# Substitutions in an antibody Fv designed against ThiS

The target was bacterial ThiS, a small sulfur-carrier protein of thiamine biosynthesis.

Target sequence: MSHIIVNGERRELEGLELLTDLLTKLKLNQTYLAVAINDRVIPRSEHPLTRVREGDRIEVIHAVGGG

Starting Fv: VH: DVQLQESGPGLVKPSQSLSLTCSVTGYSSTSYYLYNWIRQFPGNKLEWMGYIWSSGTKNYNPSLKNRVSITRDTSKNQFFLKLNSVTAEDTARYYCTRNDQDNYYWGQGTLVTVSA VL: DIVMTQSQKFMSTSVGDRVSITCKASQNIYNAVAWYQQKPGQSPKLLIYSASHRFTGVPDRFTGSGSGTDFTLTINNMKSEDLADYFCQQYFDADITFGAGTKLELK

Modelled complex:
Amino acid sequence: MSHIIVNGERRELEGLELLTDLLTKLKLNQTYLAVAINDRVIPRSEHPLTRVREGDRIEVIHAVGGG
Amino acid sequence: DVQLQESGPGLVKPSQSLSLTCSVTGYSSTSYYLYNWIRQFPGNKLEWMGYIWSSGTKNYNPSLKNRVSITRDTSKNQFFLKLNSVTAEDTARYYCTRNDQDNYYWGQGTLVTVSA
Amino acid sequence: DIVMTQSQKFMSTSVGDRVSITCKASQNIYNAVAWYQQKPGQSPKLLIYSASHRFTGVPDRFTGSGSGTDFTLTINNMKSEDLADYFCQQYFDADITFGAGTKLELK
């Protein structure tokens, strides 16, 4: 059973996925500003070329209401 | 809510280093955040200087030619800007900012003048 | 670096007008654009992100549009409190850059 960690929460990963597919699956693609994988910031330009692998720790920061 | 406050010397001599502190107060439930340093020159031009991620990962504006470093002290809830070898062209208002899962926060900014 | 060009440094307007401020990116940045408002003596305030998404608390008279390289911030029914500097900002690349700003002034 493959998994990843997204903002500290375990998620199941079914095979290799592109970062953009993952963000869409998680409904985060409209609101995110910055993504890091394993403490390495991934620019938006690299998102479509970036694969997510088993065990990756992914951090997403986005603007949502409040504050 | 989170509050950001910049502090440091308002006057720095050419060729010296500029050192600023961003003090973070208030509460946020988010564990993932990005702190930036952004400066605003006379004439209002904005320049991003770099950021530090909550994990400690950093990225710097390449136009600053490795003069910039950003560090943090998590025990004091502070992060820092150091800019080396300053000239009069580094005179600006320096802001610290925070991006997190909920909000964007800006400090009030601190004016730094580089003059003999 | 991705260059963000705001071709108008100043725009003259009147209360009640519809005002459009433009920003052009030097390459395709999809929708990775934010817009900021800055009033004198204040720090910038986020208005729009993802090209068209209003930040919380921003009045609906502010709208963002565009994709690719050409982006527009529109203020419908301009009010006196909207007189400010407006900046676009790209976050497509890791090296964040801003437009030079557009200042709204009364005629």
């Amino acid at each position: 059973m493959s998994h990843i960690i997204v903002n500290g929460e375990r998620r199941e990963l079914e095979g290799l996925e592109l970062l953009t597919d993952l963000l869409t699956k998680l409904k985060l693609n409209q609101t995110y500003l910055a993504v890091a994988i394993n403490d390495r910031v991934i620019p938006r330009s690299e998102h479509p070329l970036t694969r997510v692998r088993e065990g990756d720790r992914i951090e997403v920061i986005h603007a949502v209401g409040g504050g | 809510d989170v509050q950001l406050q910049e502090s440091g010397p308002g006057l720095v001599k050419p060729s010296q280093s500029l050192s600023l502190t961003c003090s973070v107060t208030g509460y946020s439930s988010t564990s993932y955040y990005l702190y930036n340093w952004i400066r605003q020159f006379p004439g209002n031009k904005l320049e991003w200087m770099g950021y530090i991620w909550s994990s400690g990962t950093k990225n710097y504006n390449p136009s600053l030619k490795n003069r910039v470093s950003i560090t943090r002290d998590t025990s004091k809830n502070q992060f820092f800007l150091k800019l080396n070898s300053v000239t009069a062209e580094d005179t600006a208002r320096y802001y610290c900012t925070r991006n997190d899962q909920d909000n964007y926060y800006w400090g009030q900014g601190t004016l730094v003048t580089v003059s003999a | 670096d991705i260059v963000m060009t705001q071709s108008q440094k100043f725009m003259s307007t009147s209360v009640g007008d519809r005002v459009s401020i433009t920003c052009k990116a030097s390459q395709n940045i999809y929708n990775a654009v934010a817009w900021y408002q800055q009033k004198p003596g204040q720090s910038p305030k986020l208005l729009i992100y993802s090209a068209s998404h209003r930040f919380t608390g921003v009045p609906d008279r502010f709208t963002g549009s565009g994709s690719g390289t050409d982006f527009t911030l529109t203020i419908n029914n301009m009010k006196s409190e909207d007189l400010a500097d407006y900046f676009c900002q790209q976050y497509f690349d890791a090296d964040i850059t801003f437009g030079a700003g557009t200042k709204l002034e009364l005629k």

The modelled site centred on two ThiS strands, Leu33 to Ala36 and Glu59 to His62. Around them lay loops carrying Asn7, Gln30, Tyr32 and Asp39 to Pro43, a helical turn at Arg44, and the tail from Ala63 to Gly67.

Binder residues are marked HC (heavy chain) or LC (light chain), and unmarked residues belong to ThiS. Numbering runs sequentially along each chain and follows no antibody scheme. All structures and effects were computed, and none was measured by experiment. Each mutant was compared with the template, the best design up to that point. The first template was the starting Fv, which could not be placed reliably on ThiS.

1. HC Y104E + LC A94T left the Fv about as likely to bind as the template, by the model. LC Thr94 in CDR-L3 lay against Pro43, while HC Glu104 in CDR-H3 made no consistent contact. The template offered no reliable complex for comparison, and neither substitution was kept.

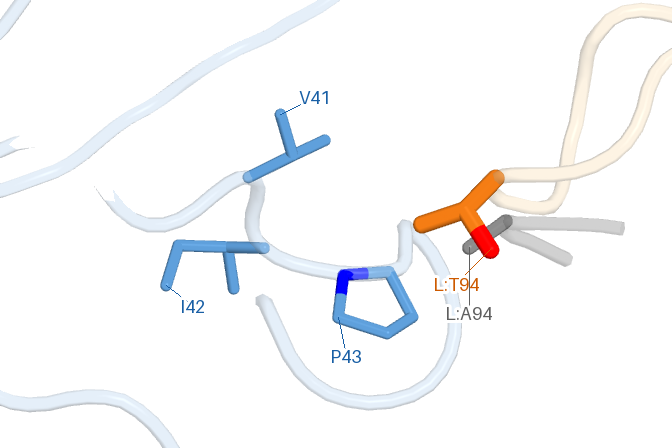
LC A94T is shown near ThiS Val41, Ile42 and Pro43, with the old side chain gray, the new one orange and target residues blue. Each close-up shows one of several predicted models, with close polar atoms joined by dashes; the text goes by what most predictions agree on, which may be fewer bonds.

2. LC T56G made no appreciable difference to the predicted likelihood of binding. Removing this CDR-L2 side chain left the placement of the Fv as uncertain as before, and the template was retained.

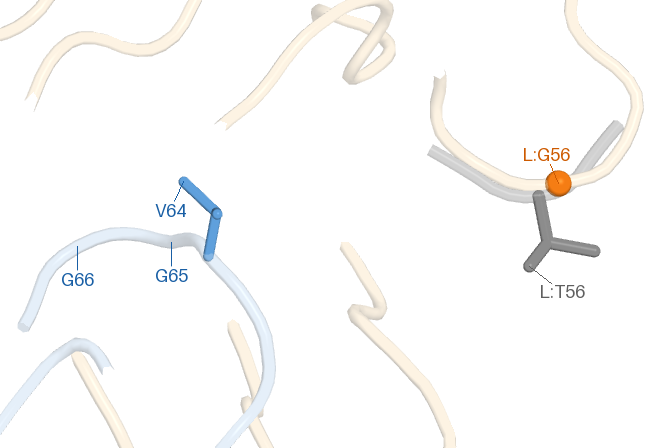
LC T56G is shown with ThiS Val64, Gly65 and Gly66.

3. With HC S55R + LC Y49H, the model found binding neither more nor less likely. The pair added a positive charge to CDR-H2 and put a smaller ring in the LC framework. No dependable complex emerged, and both substitutions were dropped.

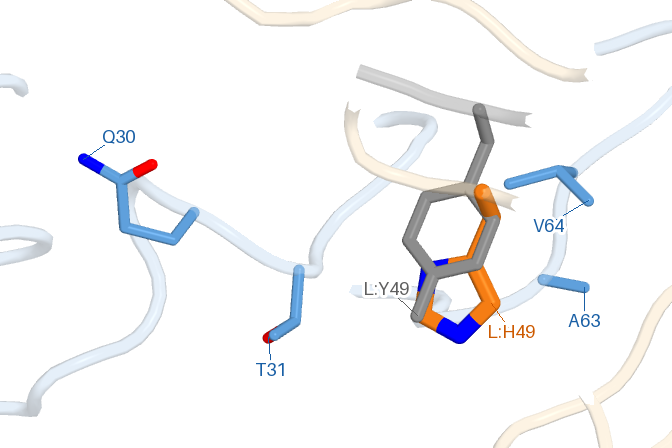
LC Y49H is shown with ThiS Gln30, Thr31, Ala63 and Val64.

4. HC W53F + LC Y49R was more likely to bind, by the model, and became the template. The previously unplaced Fv now took a defined position. HC Phe53 in CDR-H2 covered Ala34, Ala36, Val41, Glu59 and Ile61, a mostly nonpolar patch that may have accommodated a single ring more easily than tryptophan. LC Arg49 ran along Ala63 to Gly65 and hydrogen-bonded to the Val64 backbone. This mutant alone could not divide the credit between the two.

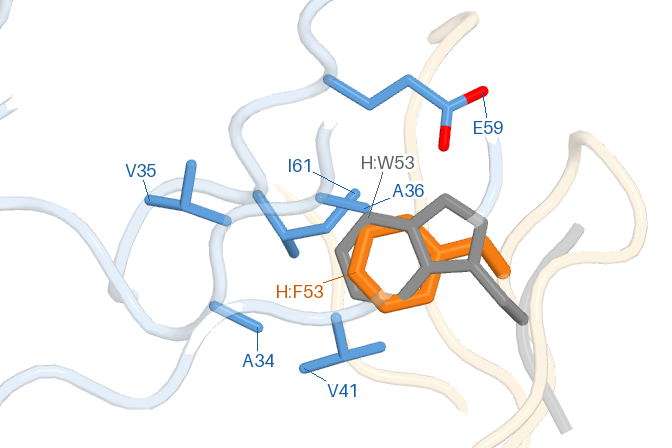
HC W53F is shown against ThiS Ala34, Ala36, Val41, Glu59 and Ile61.

5. HC T57A left modelled binding about as likely as before and was not adopted. In CDR-H2, HC Thr57 had hydrogen-bonded to Asp39 and rested against Asp39 and Arg40, whereas alanine kept only the Asp39 packing. Glu59 gained a contact with HC Tyr32 and a hydrogen bond from HC Ser54, which may have offset the loss.

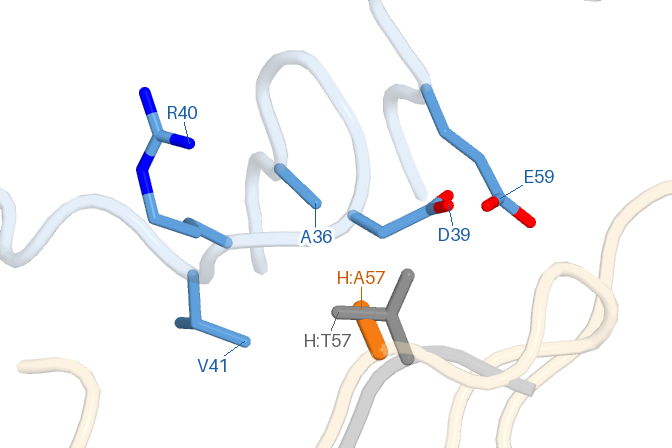
HC T57A is shown beside ThiS Asp39, Arg40 and Glu59.

6. HC F53V + HC T57H made the Fv far less likely to bind, by the model, and was discarded. The template's contacts with the nonpolar patch and the Asp39 loop gave way to an uncertain placement. Valine may have been too short to cover the patch, or histidine too bulky beside the loop, but the two effects were not separated.

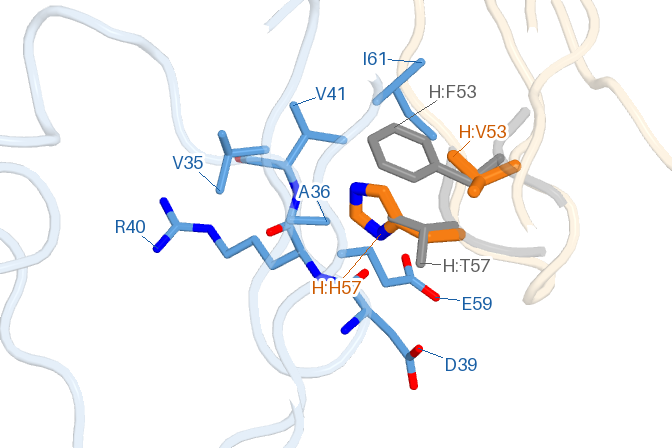
HC F53V + HC T57H is laid onto the template's pose, near ThiS Ala36, Asp39, Arg40, Val41 and Ile61.

7. For HC Y32G + LC F55Y, the predicted chance of binding was essentially unchanged, and the template stood. HC Tyr32 in CDR-H1 had hydrogen-bonded to the backbone of Asn7 and Gly8, while glycine only grazed Asn7 and Ile61. In CDR-L2, LC Tyr55 did not maintain the phenylalanine's contact with Val64. New hydrogen bonds perhaps compensated, linking HC Ser31 to the Asn7 backbone and both HC Ser54 and the HC Ser55 backbone to Glu59.

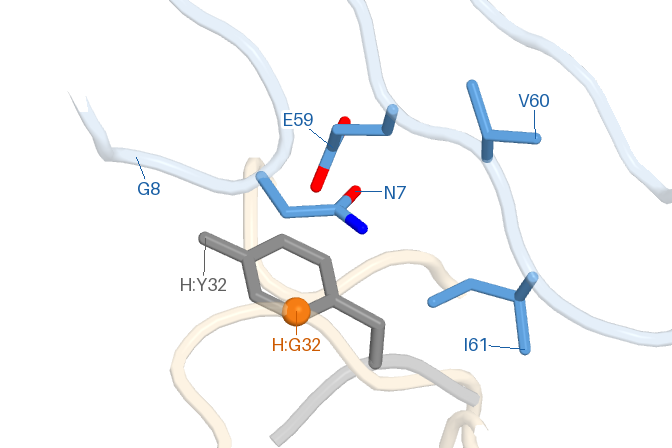
HC Y32G is shown with ThiS Asn7, Gly8, Glu59 and Ile61.

8. The model judged HC T57R + HC D100G less likely to bind, and the pair was set aside. HC Thr57 had engaged Asp39 and Arg40, HC Asp100 had no consistent target partner, and the mutant could not be placed with confidence. Arginine might have crowded the loop or been repelled by Arg40, despite the nearby acid. Alternatively, glycine might have loosened CDR-H3.

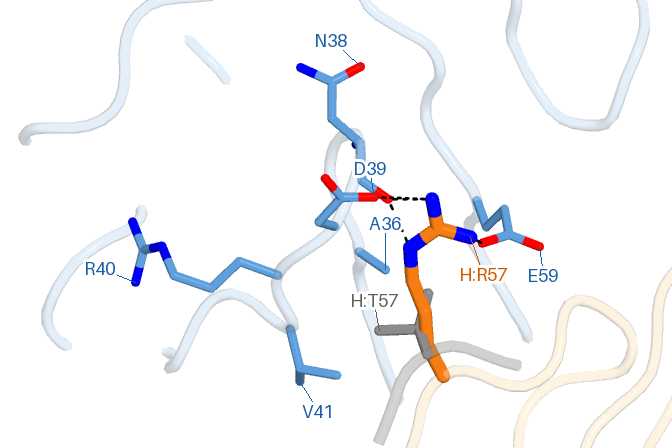
HC T57R is shown near ThiS Asn38, Asp39, Arg40 and Val41.

9. HC T57S was on a par with the template in its predicted likelihood of binding and was not kept. Serine still lay against Asp39 and hydrogen-bonded to its backbone, but lost the threonine's contact with Arg40. Elsewhere, LC Ala34 met Val64. The threonine methyl group therefore seemed dispensable.

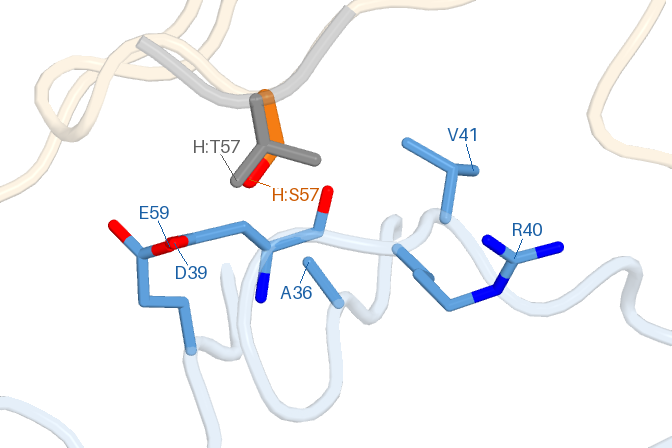
HC T57S is shown beside ThiS Asp39, Arg40 and Val41.

10. After HC L34F, binding was far less likely, by the model, and the leucine was retained. HC Leu34 in CDR-H1 had packed against Ile61, whereas the mutant had no reliable position on ThiS. This single substitution suggested that a rigid aromatic ring did not fit, either against the target strand or within the Fv itself.

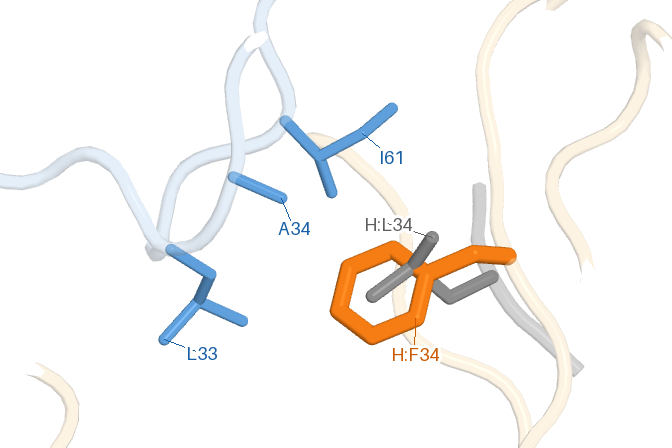
HC L34F is shown with ThiS Leu33, Ala34 and Ile61.

11. LC S50T had little effect on how likely the Fv was to bind in the model, and was not carried forward. Serine and threonine at this CDR-L2 position both merely brushed Gln30, so the extra methyl group apparently found little to bury at the rim of the interface.

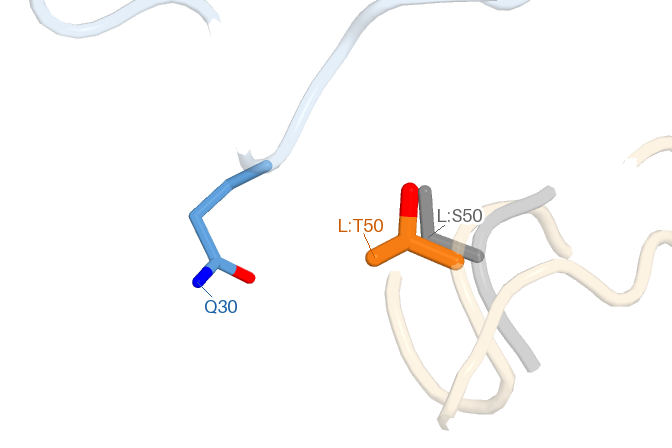
LC S50T is shown near ThiS Gln30.

12. HC T57A + LC R49Y raised the predicted likelihood of binding and became the template. HC Ala57 kept the Asp39 packing but gave up the hydrogen bond and the Arg40 contact. The restored LC Tyr49 rested on Val64 alone, without the arginine's longer contact or its bond to the tail backbone. HC Tyr32 also reached Glu59, and HC Tyr51 reached Ala34. Since HC T57A alone had been neutral in mutant 5, the gain pointed to the tyrosine, at least alongside HC Ala57. Its ring may have suited the nonpolar Val64 better than a charged side chain did.

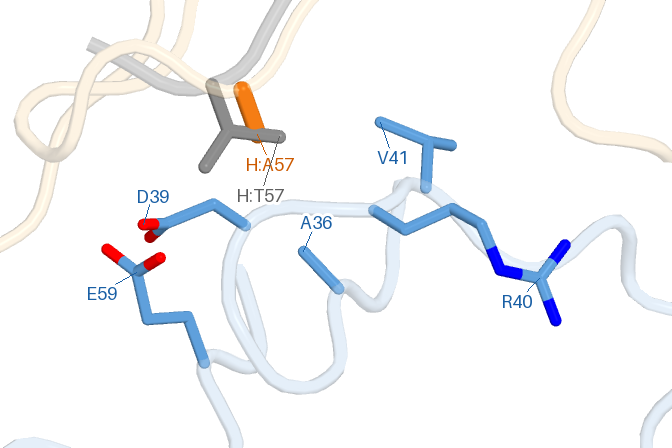
HC T57A is shown with ThiS Ala36, Asp39, Arg40 and Val41.

13. With LC Y91F, the Fv was more likely to bind, by the model, and the substitution was carried forward. LC Tyr91 in CDR-L3 had contacted Leu33 and Ala63. Phenylalanine lay against Tyr32, Ala34 and Ala63, and its backbone hydrogen-bonded to ThiS Tyr32. The HC Ser55 backbone gained a bond to Glu59, while contacts were lost between HC Leu34 and Leu33, HC Tyr51 and Ala34, and HC Asn59 and Val41. Removing the hydroxyl plausibly avoided burying a polar group among nonpolar neighbours.

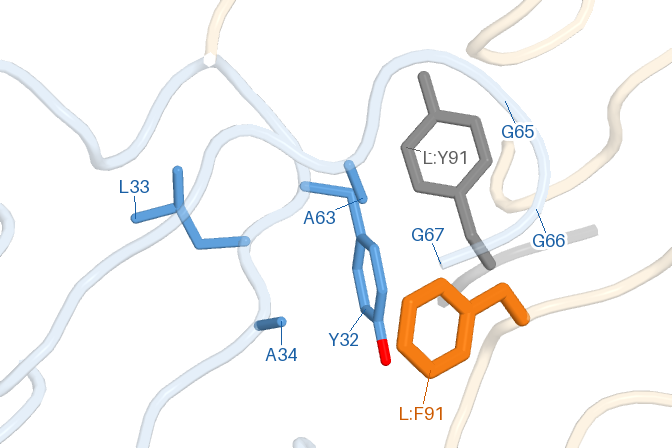
LC Y91F is shown among ThiS Tyr32, Leu33, Ala34 and Ala63.

14. HC F53M made binding more likely in the model and entered the template. Methionine preserved the ring's contacts with Ala34, Ala36, Glu59 and Ile61, but not those with Val35 and Val41. HC Tyr51 also lost Val41, and LC Phe91 lost Ala34. These losses did not explain the gain, although a long, flexible nonpolar side chain may have followed the strand surface with less strain.

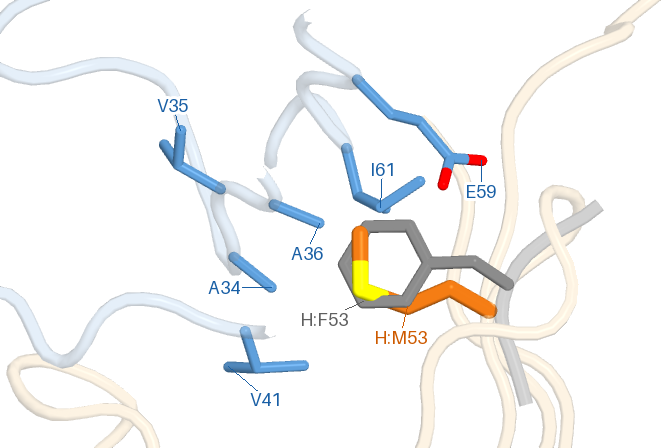
HC F53M is shown against ThiS Ala34, Ala36, Val41, Glu59 and Ile61.

15. HC N103K was less likely to bind, by the model, and was not kept. HC Asn103 in CDR-H3 had lightly touched Val64, whereas lysine found no consistent partner. HC Gln101 gained a hydrogen bond to the Val60 backbone, but HC Met53 lost Ile61. The longer, charged side chain may have shifted the Fv at the expense of its central packing.

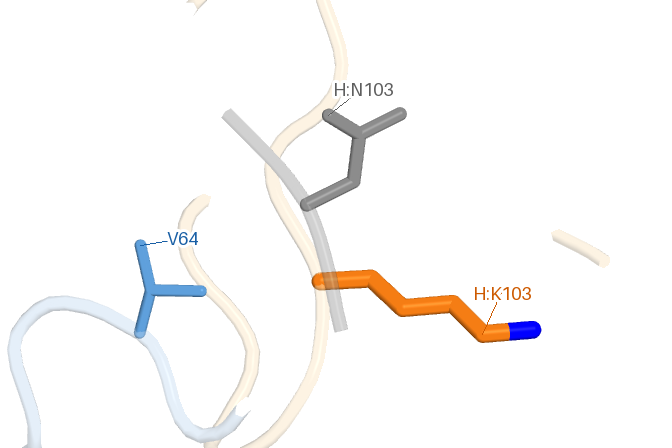
HC N103K is shown near ThiS Val64.

The best design overall was mutant 14, which differed from the starting Fv by HC W53M + HC T57A + LC Y91F. By the model it was far more likely to bind than the start, although its predicted interface was only moderately confident.

Final Fv: VH: DVQLQESGPGLVKPSQSLSLTCSVTGYSSTSYYLYNWIRQFPGNKLEWMGYIMSSGAKNYNPSLKNRVSITRDTSKNQFFLKLNSVTAEDTARYYCTRNDQDNYYWGQGTLVTVSA VL: DIVMTQSQKFMSTSVGDRVSITCKASQNIYNAVAWYQQKPGQSPKLLIYSASHRFTGVPDRFTGSGSGTDFTLTINNMKSEDLADYFCQQFFDADITFGAGTKLELK

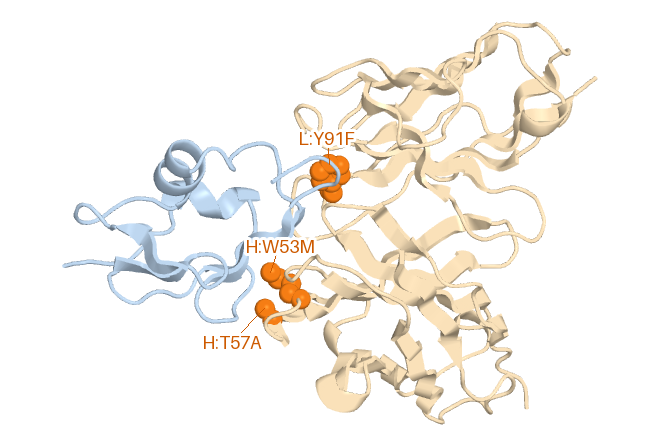
The final complex is shown with ThiS in pale blue, the Fv in pale orange and the side chains that differ from the start as orange spheres.

Taken together, the predictions favored nonpolar cover for the ThiS strands and tail. On the patch formed by Ala34, Ala36 and Ile61, HC position 53 did best with methionine, and phenylalanine also supported a defined complex. HC Leu34 supplied an aliphatic contact with Ile61. Phenylalanine was preferred to tyrosine at LC position 91, which lay against Leu33 in the final complex, and the rings of HC Tyr104, LC Tyr49 and LC Phe55 gathered around Val64.

Hydrogen bonds bordered this core, joining HC Ser54 and HC Ser55 to Glu59, HC Tyr32 to the Asn7 backbone, CDR-H3 to the tail backbone, and CDR-L3 to Arg44. Their individual importance was not isolated. Beside Asp39, the predictions favored a small residue at HC position 57, with or without a hydroxyl. They disfavored phenylalanine at HC position 34 and lysine at HC position 103. Bulky residues at HC position 57, valine at HC position 53 and glycine at HC position 100 also appeared best avoided, though that evidence came only from paired substitutions.